# Greasy ridge, charged rim: designing a binder for a CHY-type domain

How does one small protein grip a surface that is oily in one place and charged in the next? The target, a CHY-type domain-containing protein, offers prolines, a leucine and aromatic rings, with lysines around them and a polar loop carrying an aspartate close by. A binder has to bury grease without stranding charge.

The binder is an 83-residue helical miniprotein. Its structures and binding changes are all a computer model's predictions; nothing here was observed in an experiment.

Target sequence: MKNIHDTPVFGSLVDDKTRCSHYHGPSDIIAILFPCCQRFYPCYKCHEEHSDHPLLKWKKQAFDSKAILCGECGSTLTIHEYVSHSACPTCHASFNPGCKLHYPVYFEWPIETVEE

Starting binder sequence: PSVDEMSPREVALEVLRFVREDPEDFLDVYRERFGEDAARGMAVIAAEFLLAEDLEELADGYANYDPEEFREMLRRLRARRGQ

In silico complex, binder last:
Amino acid sequence: MKNIHDTPVFGSLVDDKTRCSHYHGPSDIIAILFPCCQRFYPCYKCHEEHSDHPLLKWKKQAFDSKAILCGECGSTLTIHEYVSHSACPTCHASFNPGCKLHYPVYFEWPIETVEE
Amino acid sequence: PSVDEMSPREVALEVLRFVREDPEDFLDVYRERFGEDAARGMAVIAAEFLLAEDLEELADGYANYDPEEFREMLRRLRARRGQ
């Protein structure tokens, strides 16, 4: 555990931001609050390695939750804000565009239901 | 060439070609790794890959995100085709 801008973040952190042993490029600047344990981890792999339970996804009804920590500036974002932007709205640091491949791992996806 | 001999960009491009060629196989591999709910969500994202005009540009964007995950996906996709 490290305090990143006064927020506790768990996992295999490699810097004083949210970079971890799995993802540590320039744009790997976020941590995700997991609803199953209410802890911030940089990624699902950190959660798998450092917890004793399977992850639980955020339901779309809870996307107004401040579940994203920007490691560059310490601001928190709602899930809706995070998935709607390519950069932190506060400090403008770019998010990693490849994280979209893992949105269905962390969040109920898609936001809109197409069955109707 | 074997998956271990390919660059991260080559691996990403090959996975994207699998998505276009047989999206159901790709989603099965994703489901095995991340579960049914995640695969359902990924089907929507995979549809965006089907519509992409330039797979090489798309591969450039993803190549440095998670190269080991892409290698594992490609190994599984090739195994399903008997390669």

At the start, the binder's helices 2 and 3 cover the target's Leu101, Pro104 and Pro110, while binder Glu48 pairs with target Lys100. Binder Tyr65 and Asp66, in the loop before helix 5, reach target Tyr23, His102 and Lys45. Each trial modifies the parent, meaning the best design so far, and a variant becomes the new parent only if it is predicted to bind better.

## Trial 1: Loop position 65

Binder Tyr65 lies against the target's Tyr23, Asn96, Gly98, Cys99 and His102, and hydrogen-bonds to His102. What happens with p.Tyr65Asp, which gives up the ring for a small charged group?

Prediction: the variant is predicted to bind more tightly and becomes the parent. The binder shifts, and Asp65 now hydrogen-bonds to target Ser27, side chain and backbone. Neighboring Asp66 loses its contacts with Tyr23 and Lys45. A likely reason is that a small polar side chain suits the polar loop, even with target Asp28 close enough to repel it.

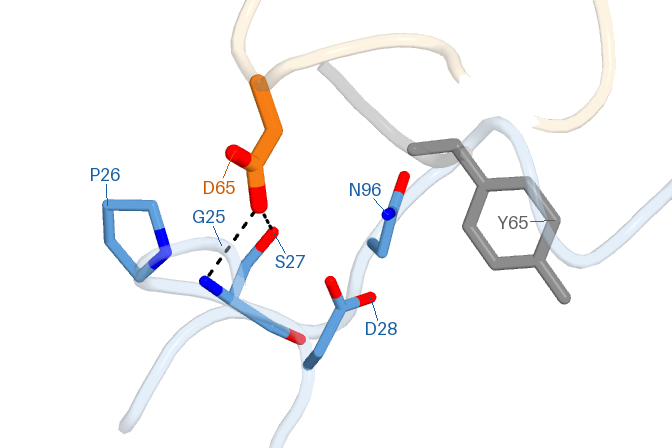
Close-up of p.Tyr65Asp, with the old side chain in gray, the new one in orange and target residues, including Ser27, Asp28 and Asn96, in blue. In every panel, a dashed line is a polar contact in that particular model; the text goes by what most predictions agree on, which may be fewer bonds.

## Trial 2: Helix 3 meets the loop

Binder Ala38, in helix 3, rests on target Pro104, and Asp65 holds Ser27. Can p.Ala38Gly and p.Asp65Phe together improve on that?

Prediction: computed binding goes down sharply, and the parent stays. The model settles on no reliable placement, so there are no new contacts to read. One plausible factor is that phenylalanine's side chain cannot hydrogen-bond to Ser27, but the two substitutions are not separated.

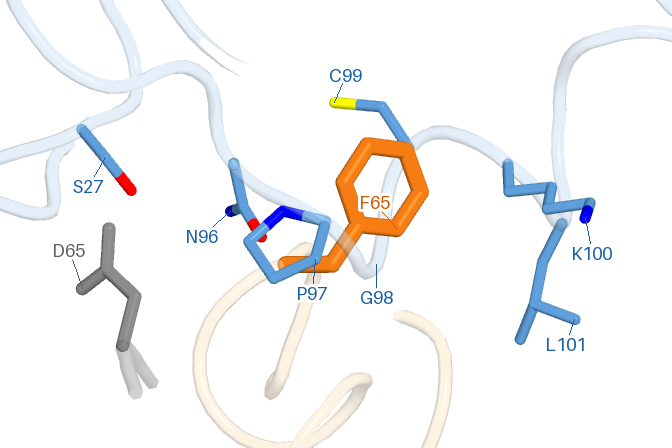
Close-up of p.Asp65Phe, with target residues including Ser27, Asn96 and Gly98.

## Trial 3: Two leucines

Binder Ala46, in helix 3, has no steady contact with the target. Glu69, in helix 5, lies against target Tyr23, Leu101 and His102. Do p.Ala46Leu and p.Glu69Leu add useful grease?

Prediction: the pair is predicted to bind far more weakly, so the parent is kept. Leu69 holds only His102, while Asp66 gains a hydrogen bond to that same histidine. The narrower contact at position 69 may contribute, though Leu46 could matter too.

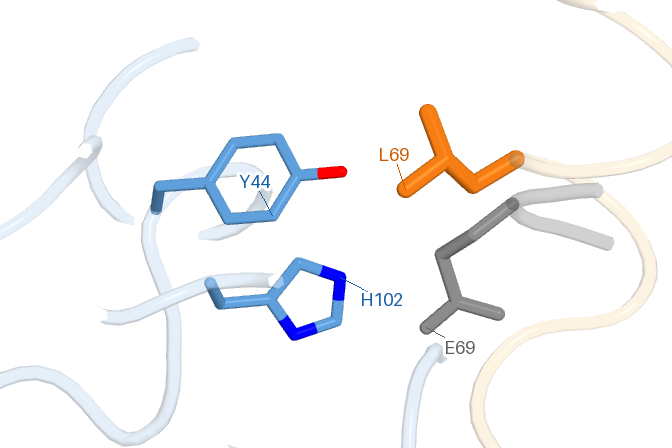
Close-up of p.Glu69Leu, with target residues Tyr44 and His102.

## Trial 4: Three helices at once

Binder Arg33, in helix 2, hydrogen-bonds to target Tyr44 but sits near Lys45, a like charge. Ile45, in helix 3, covers Lys100, Pro104 and Trp109; Tyr62, in helix 4, covers Pro97 and Gly98. What do p.Arg33Trp, p.Ile45Leu and p.Tyr62Leu do together?

Prediction: predicted binding is essentially unchanged, and the parent stays. Trp33 only grazes Tyr44, Leu45 lets go of Lys100, and Leu62 trades Pro97 for Leu101. Glu48 loses its salt bridge with Lys100, while Asp65 and Glu69 gain hydrogen bonds to Asn96 and Tyr44. Gains and losses probably offset.

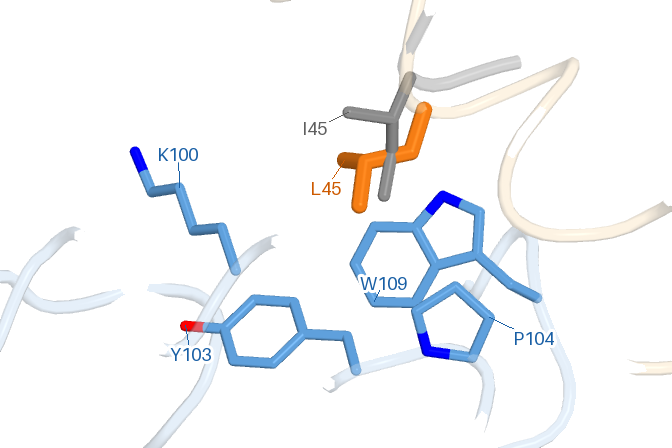
Close-up of p.Ile45Leu, with target residues Lys100, Tyr103, Pro104 and Trp109.

## Trial 5: Glycine, and a reversed charge

Binder Ala38 rests on target Pro104, and Glu72, in helix 5, just reaches Lys45. How does the interface take p.Ala38Gly with p.Glu72Arg?

Prediction: a large drop in affinity is expected, and the parent remains. Again the model finds no dependable placement. Arginine would bring positive charge toward a lysine, a likely penalty, but glycine's share is unknown.

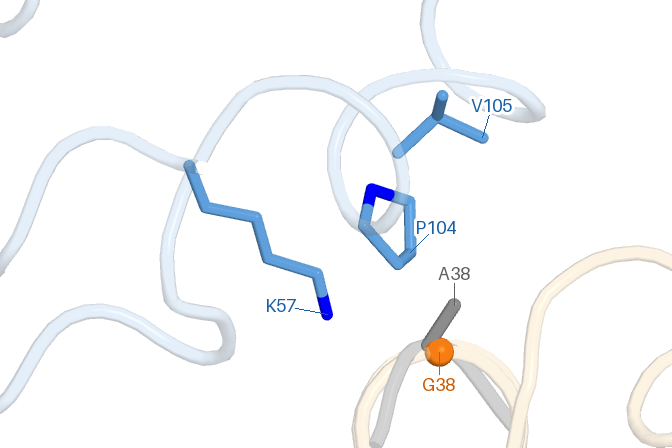
Close-up of p.Ala38Gly, with target residues Lys57, Pro104 and Val105.

## Trial 6: Trimming two polar contacts

Binder Tyr30, in helix 2, hydrogen-bonds to the backbone of target Leu101, and Glu48, in helix 3, pairs with Lys100. Can p.Tyr30Val and p.Glu48Asp do the same work with smaller side chains?

Prediction: computed binding falls a long way; the parent is unchanged. No trustworthy placement emerges. Valine's side chain cannot hydrogen-bond, which may explain part of the loss, while the shorter acid is an untested second suspect.

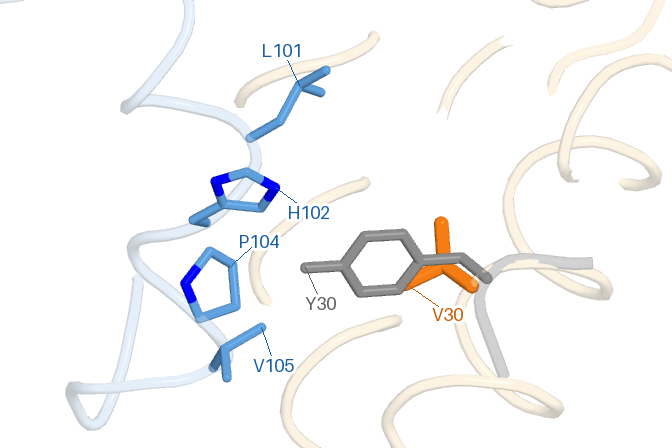
Close-up of p.Tyr30Val, with target residues Leu101, His102, Pro104 and Val105.

## Trial 7: Grease on helix 5

Binder Glu69 lies against target Tyr23, Leu101 and His102. Asn64, in the loop, and Met73, in helix 5, have no steady target contact. What do p.Asn64Asp, p.Glu69Ile and p.Met73Phe bring?

Prediction: predicted binding is improved, and all three substitutions carry forward. Ile69 keeps the old contacts and adds Gly98 and Cys99, Phe73 reaches Leu101, and unaltered Glu72 now hydrogen-bonds to Tyr23. More buried nonpolar surface is the likely gain, though the trial cannot rank the three.

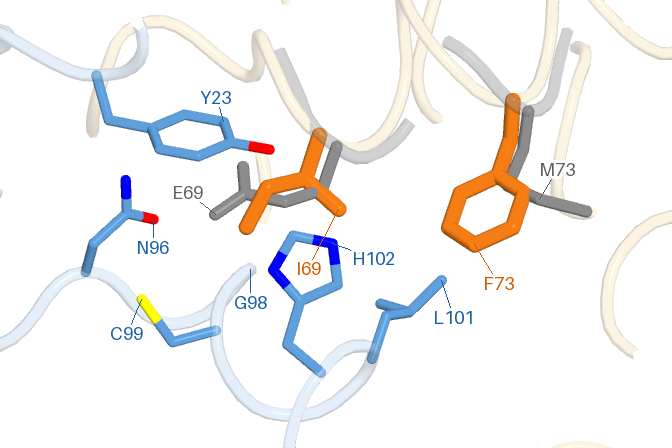
Close-up of p.Glu69Ile and p.Met73Phe, with target residues including Tyr23, Leu101 and His102.

## Trial 8: The acids of helix 5

Binder Glu68 lies against target Tyr23. Glu72 hydrogen-bonds to the same tyrosine and forms a salt bridge with Lys45. Can p.Glu68Asn and p.Glu72His replace them?

Prediction: the variant is expected to lose much of its affinity, so both acids stay. Asn68 still touches Tyr23, but His72 has no steady target contact. Losing the negative charge opposite Lys45 is a reasonable explanation, though the substitutions came together.

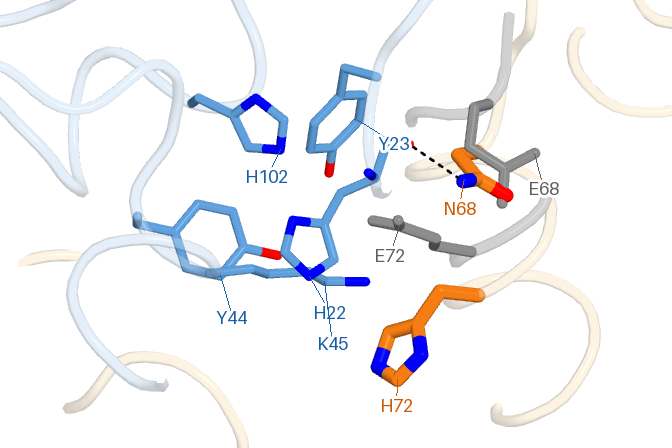
Close-up of p.Glu72His and p.Glu68Asn, with target residues including Tyr23, Tyr44 and Lys45.

## Trial 9: A charge beside proline

Binder Val44, in helix 3, sits on target Pro110. What does p.Val44Glu, tested alone, do there?

Prediction: it is predicted to bind much more weakly, and the parent keeps its valine. Glu44 still touches Pro110, but Asp65 loses Ser27 and Ile69 loses Tyr23. A charged group gains little from a nonpolar proline, which probably accounts for some of the cost.

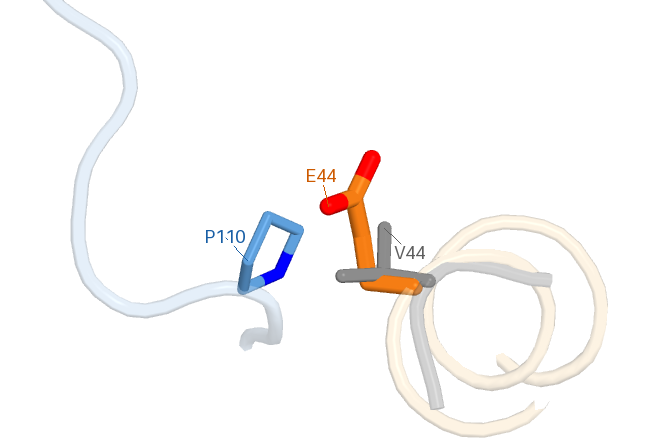
Close-up of p.Val44Glu, with target residue Pro110.

## Trial 10: Reversing charge on helix 2

In the present parent, binder Arg33 pairs with the binder's own Glu48 rather than with the target. Ser2, near the start of the chain, touches nothing on the target. Do p.Ser2Asn and p.Arg33Glu matter?

Prediction: computed binding goes up, and both substitutions join the parent. Yet Glu33 only brushes target Tyr44, Asn2 touches nothing, and small contacts at Ser27 and Gly98 disappear. A negative charge may simply suit this lysine-bearing side of the target better than a positive one.

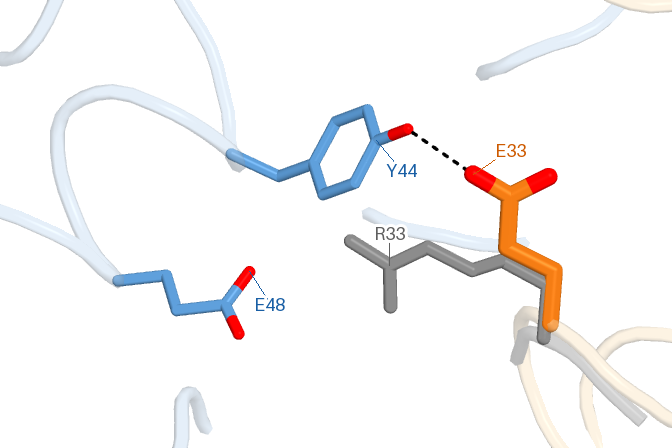
Close-up of p.Arg33Glu, with target Tyr44 and the binder's own Glu48.

## Trial 11: Tyrosine returns to the loop

Binder Asp65 now touches target Pro26 and hydrogen-bonds to Ser27, while Ile69 covers Tyr23, Cys99, Leu101 and His102. With those neighbors changed, how do p.Asp65Tyr and p.Ile69Leu fare?

Prediction: predicted binding is strongly reduced, and the parent holds. The binder shifts. Tyr65 regains a broad contact and its hydrogen bond to His102, but Leu69 keeps only His102, and Glu72 loses Tyr23. The new ring contacts probably do not repay what helix 5 gives up.

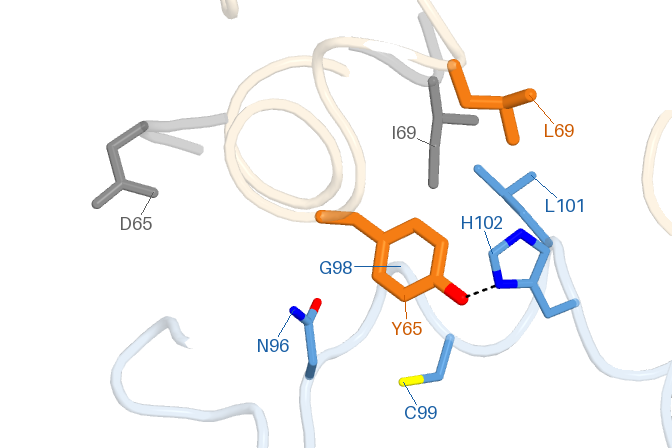
Close-up of p.Asp65Tyr and p.Ile69Leu, with target residues including Asn96, Cys99 and His102.

## Trial 12: A new acid near lysine

Binder Ala38 rests on target Pro104. Asp64 hydrogen-bonds to Ser27 and touches Asn96 and Pro97, and Asp65 also holds Ser27. Do p.Ala38Glu, p.Asp64Asn and p.Asp65Tyr make a better set?

Prediction: affinity is expected to fall heavily; none of the three is kept. Glu38 does form a salt bridge with target Lys57, but Asp37 loses its own. Asn64 has no steady contact, and Tyr65 turns to His102. The gained salt bridge probably just replaces one already there, while the hold on Ser27 is lost.

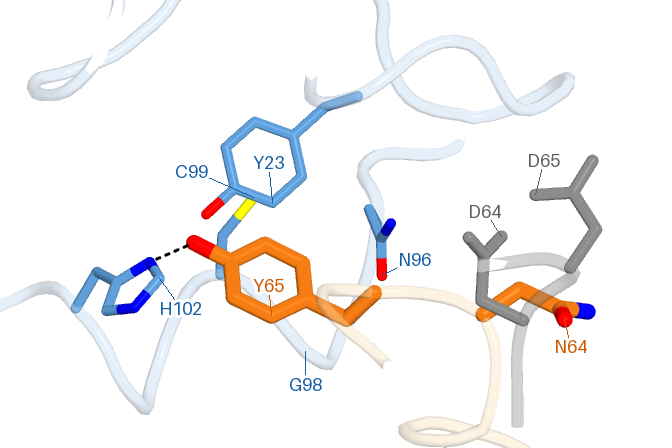
Close-up of p.Asp65Tyr and p.Asp64Asn, with target residues including Tyr23, Asn96 and His102.

## Trial 13: Smaller side chains on helix 3

Binder Asp37 forms a salt bridge with target Lys57, and Ile45 covers Lys100, Pro104 and Trp109. Are p.Asp37Ser and p.Ile45Val close enough substitutes?

Prediction: the pair is predicted to bind far more weakly, leaving the parent in place. Ser37 still hydrogen-bonds to Lys57, but Val45 touches only Lys100. Valine's smaller size may leave Pro104 and Trp109 uncovered, though the lost charge at position 37 could also count.

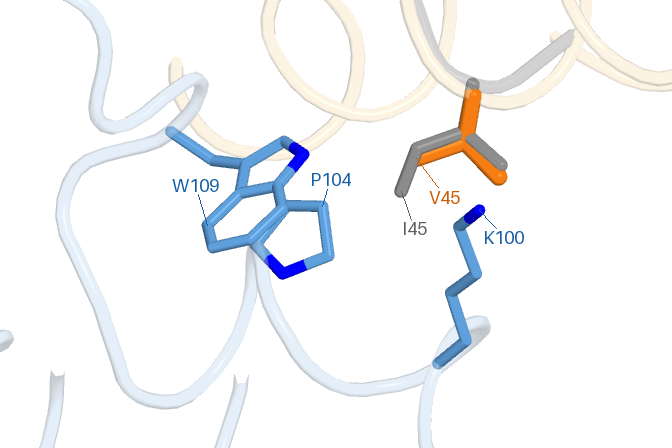
Close-up of p.Ile45Val, with target residues Lys100, Pro104 and Trp109.

## Trial 14: A longer acid and two greasy swaps

Binder Asp37 pairs with target Lys57, Asp65 holds Ser27, and Glu68 lies against Tyr23. What follows from p.Asp37Glu, p.Asp65Phe and p.Glu68Ile?

Prediction: computed binding drops steeply, and the parent stands. Glu37 keeps Lys57 but comes near target Glu108, a like charge. Phe65 covers Tyr23, Asn96, Gly98 and His102, Ile68 moves to His22, and Ile69 loses Tyr23 and Cys99. Losing polar contact with Ser27 is one likely cost among several.

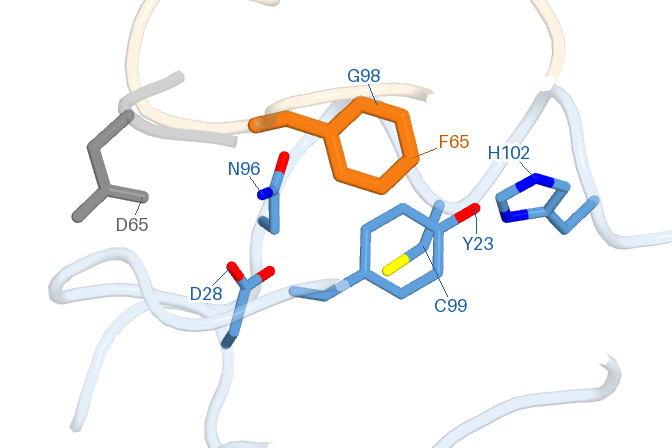
Close-up of p.Asp65Phe, with target residues including Tyr23, Asn96 and His102.

## Trial 15: Serine in an acidic corner

Binder Asp66 hydrogen-bonds to the backbone of target His24 and Gly25 but sits near Asp28. Gly61, in helix 4, barely meets Pro97. What do p.Gly61Phe and p.Asp66Ser change?

Prediction: the variant is predicted to bind more tightly, and both substitutions become part of the parent. Phe61 lies on Pro97. Ser66 hydrogen-bonds to Ser27, and its own backbone keeps a hydrogen bond to Asn96. Removing a negative charge near Asp28 probably helps, as may the added ring; their shares are unresolved.

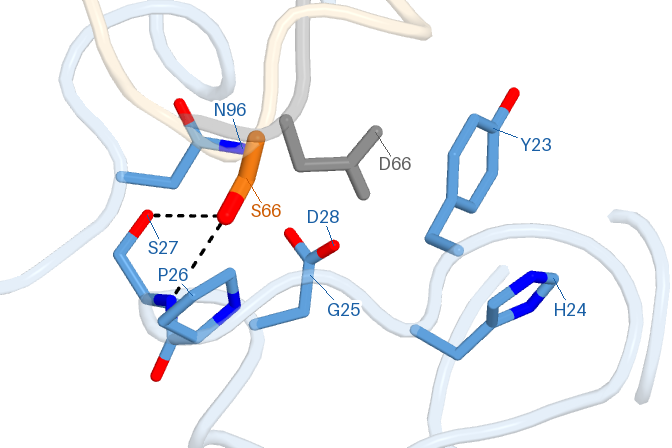
Close-up of p.Asp66Ser, with target residues including Gly25, Ser27, Asp28 and Asn96.

## Trial 16: Position 30 alone

Binder Tyr30 hydrogen-bonds to the backbone of target Leu101 and lies on Pro104. Can p.Tyr30Arg, still polar but without a ring, stand in?

Prediction: predicted binding is greatly reduced, and tyrosine stays in the parent. The model offers no firm placement for arginine. A charged, nonaromatic side chain is probably a poor match for Pro104.

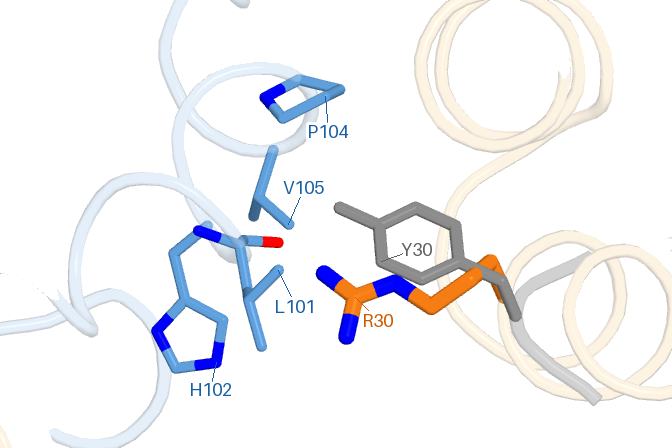
Close-up of p.Tyr30Arg, with target residues Leu101, His102, Pro104 and Val105.

## Trial 17: More polarity on helices 2 and 3

Binder Phe34, in helix 2, covers target Tyr44 and Val105, and Ala38 rests on Pro104. How much polarity do p.Phe34Tyr and p.Ala38Gln bring, and at what price?

Prediction: a severe loss of affinity is expected, so the parent survives. No secure placement is found. Added polar groups may fit badly beside Val105 and Pro104, but the trial does not say which substitution matters more.

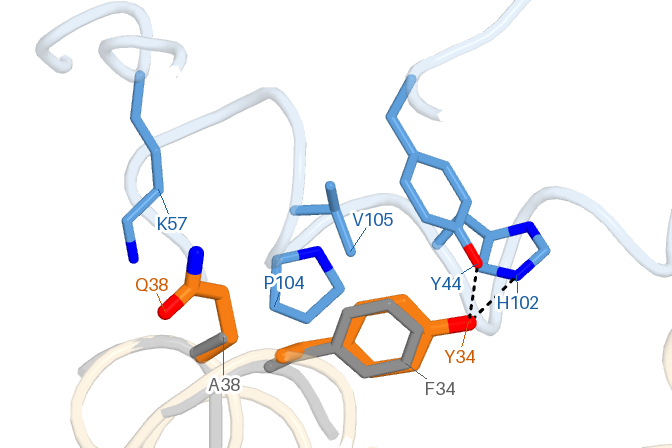
Close-up of p.Phe34Tyr and p.Ala38Gln, with target residues including Tyr44, Pro104 and Val105.

## Trial 18: Two arginines off the interface

Binder Arg40, in helix 3, and Arg76, in helix 5, have no steady target contact. Are p.Arg40Met and p.Arg76Gln therefore neutral?

Prediction: no; the variant is predicted to bind far more weakly, and the parent is final. Neither new residue touches the target, yet Asp64 and Ser66 lose contacts with the Ser27 loop. The contacts do not explain why.

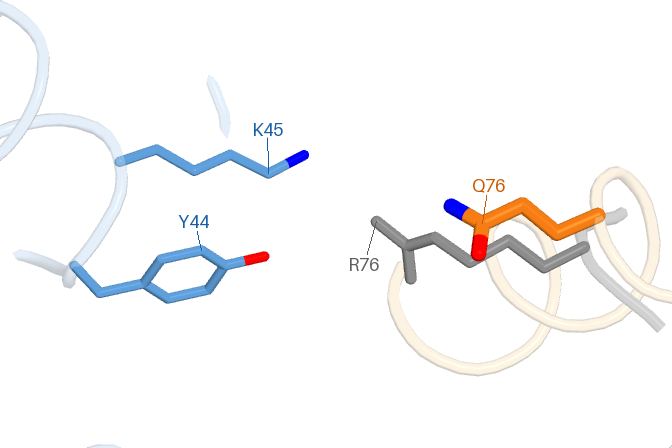
Close-up of p.Arg76Gln, with target residues Tyr44 and Lys45.

## The final design

The best design comes from trial 15. It carries eight substitutions and is predicted to bind far more tightly than the start.

Final binder sequence: PNVDEMSPREVALEVLRFVREDPEDFLDVYREEFGEDAARGMAVIAAEFLLAEDLEELADFYADDSPEIFREFLRRLRARRGQ

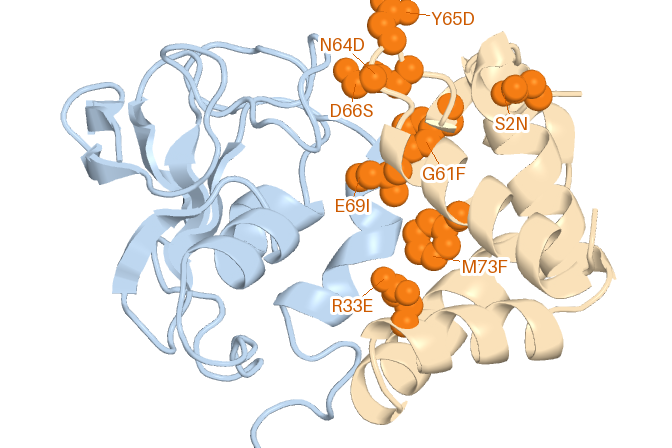
The whole final complex, with the target in pale blue, the binder in pale orange and the side chains that differ from the start as orange spheres.

## What this target wants from a binder

The predictions favor a nonpolar core. Tyr30 is the clearest need: arginine alone costs a great deal there. Val44 should stay uncharged beside target Pro110, since glutamate alone is also costly. Ile45, Ile69, Phe61 and Phe73 cover the target's prolines and Leu101. Isoleucine looks better than leucine at position 69, but every test there included other substitutions. The same doubt covers Phe34 and Ala38, where each replacement tried came with a poor result.

Around that core, charge should oppose charge. Asp37, Glu48 and Glu72 face target Lys57, Lys100 and Lys45, and positive charge near these lysines is best avoided. Near the Ser27 loop, small polar residues are favored: aspartate at 65, where the first swap from tyrosine was tested alone, and probably serine at 66, away from a clash with Asp28. Large aromatic rings at 65 are worth avoiding, even when they gain contacts.

Finally, a residue that touches nothing on the target is not automatically free to change.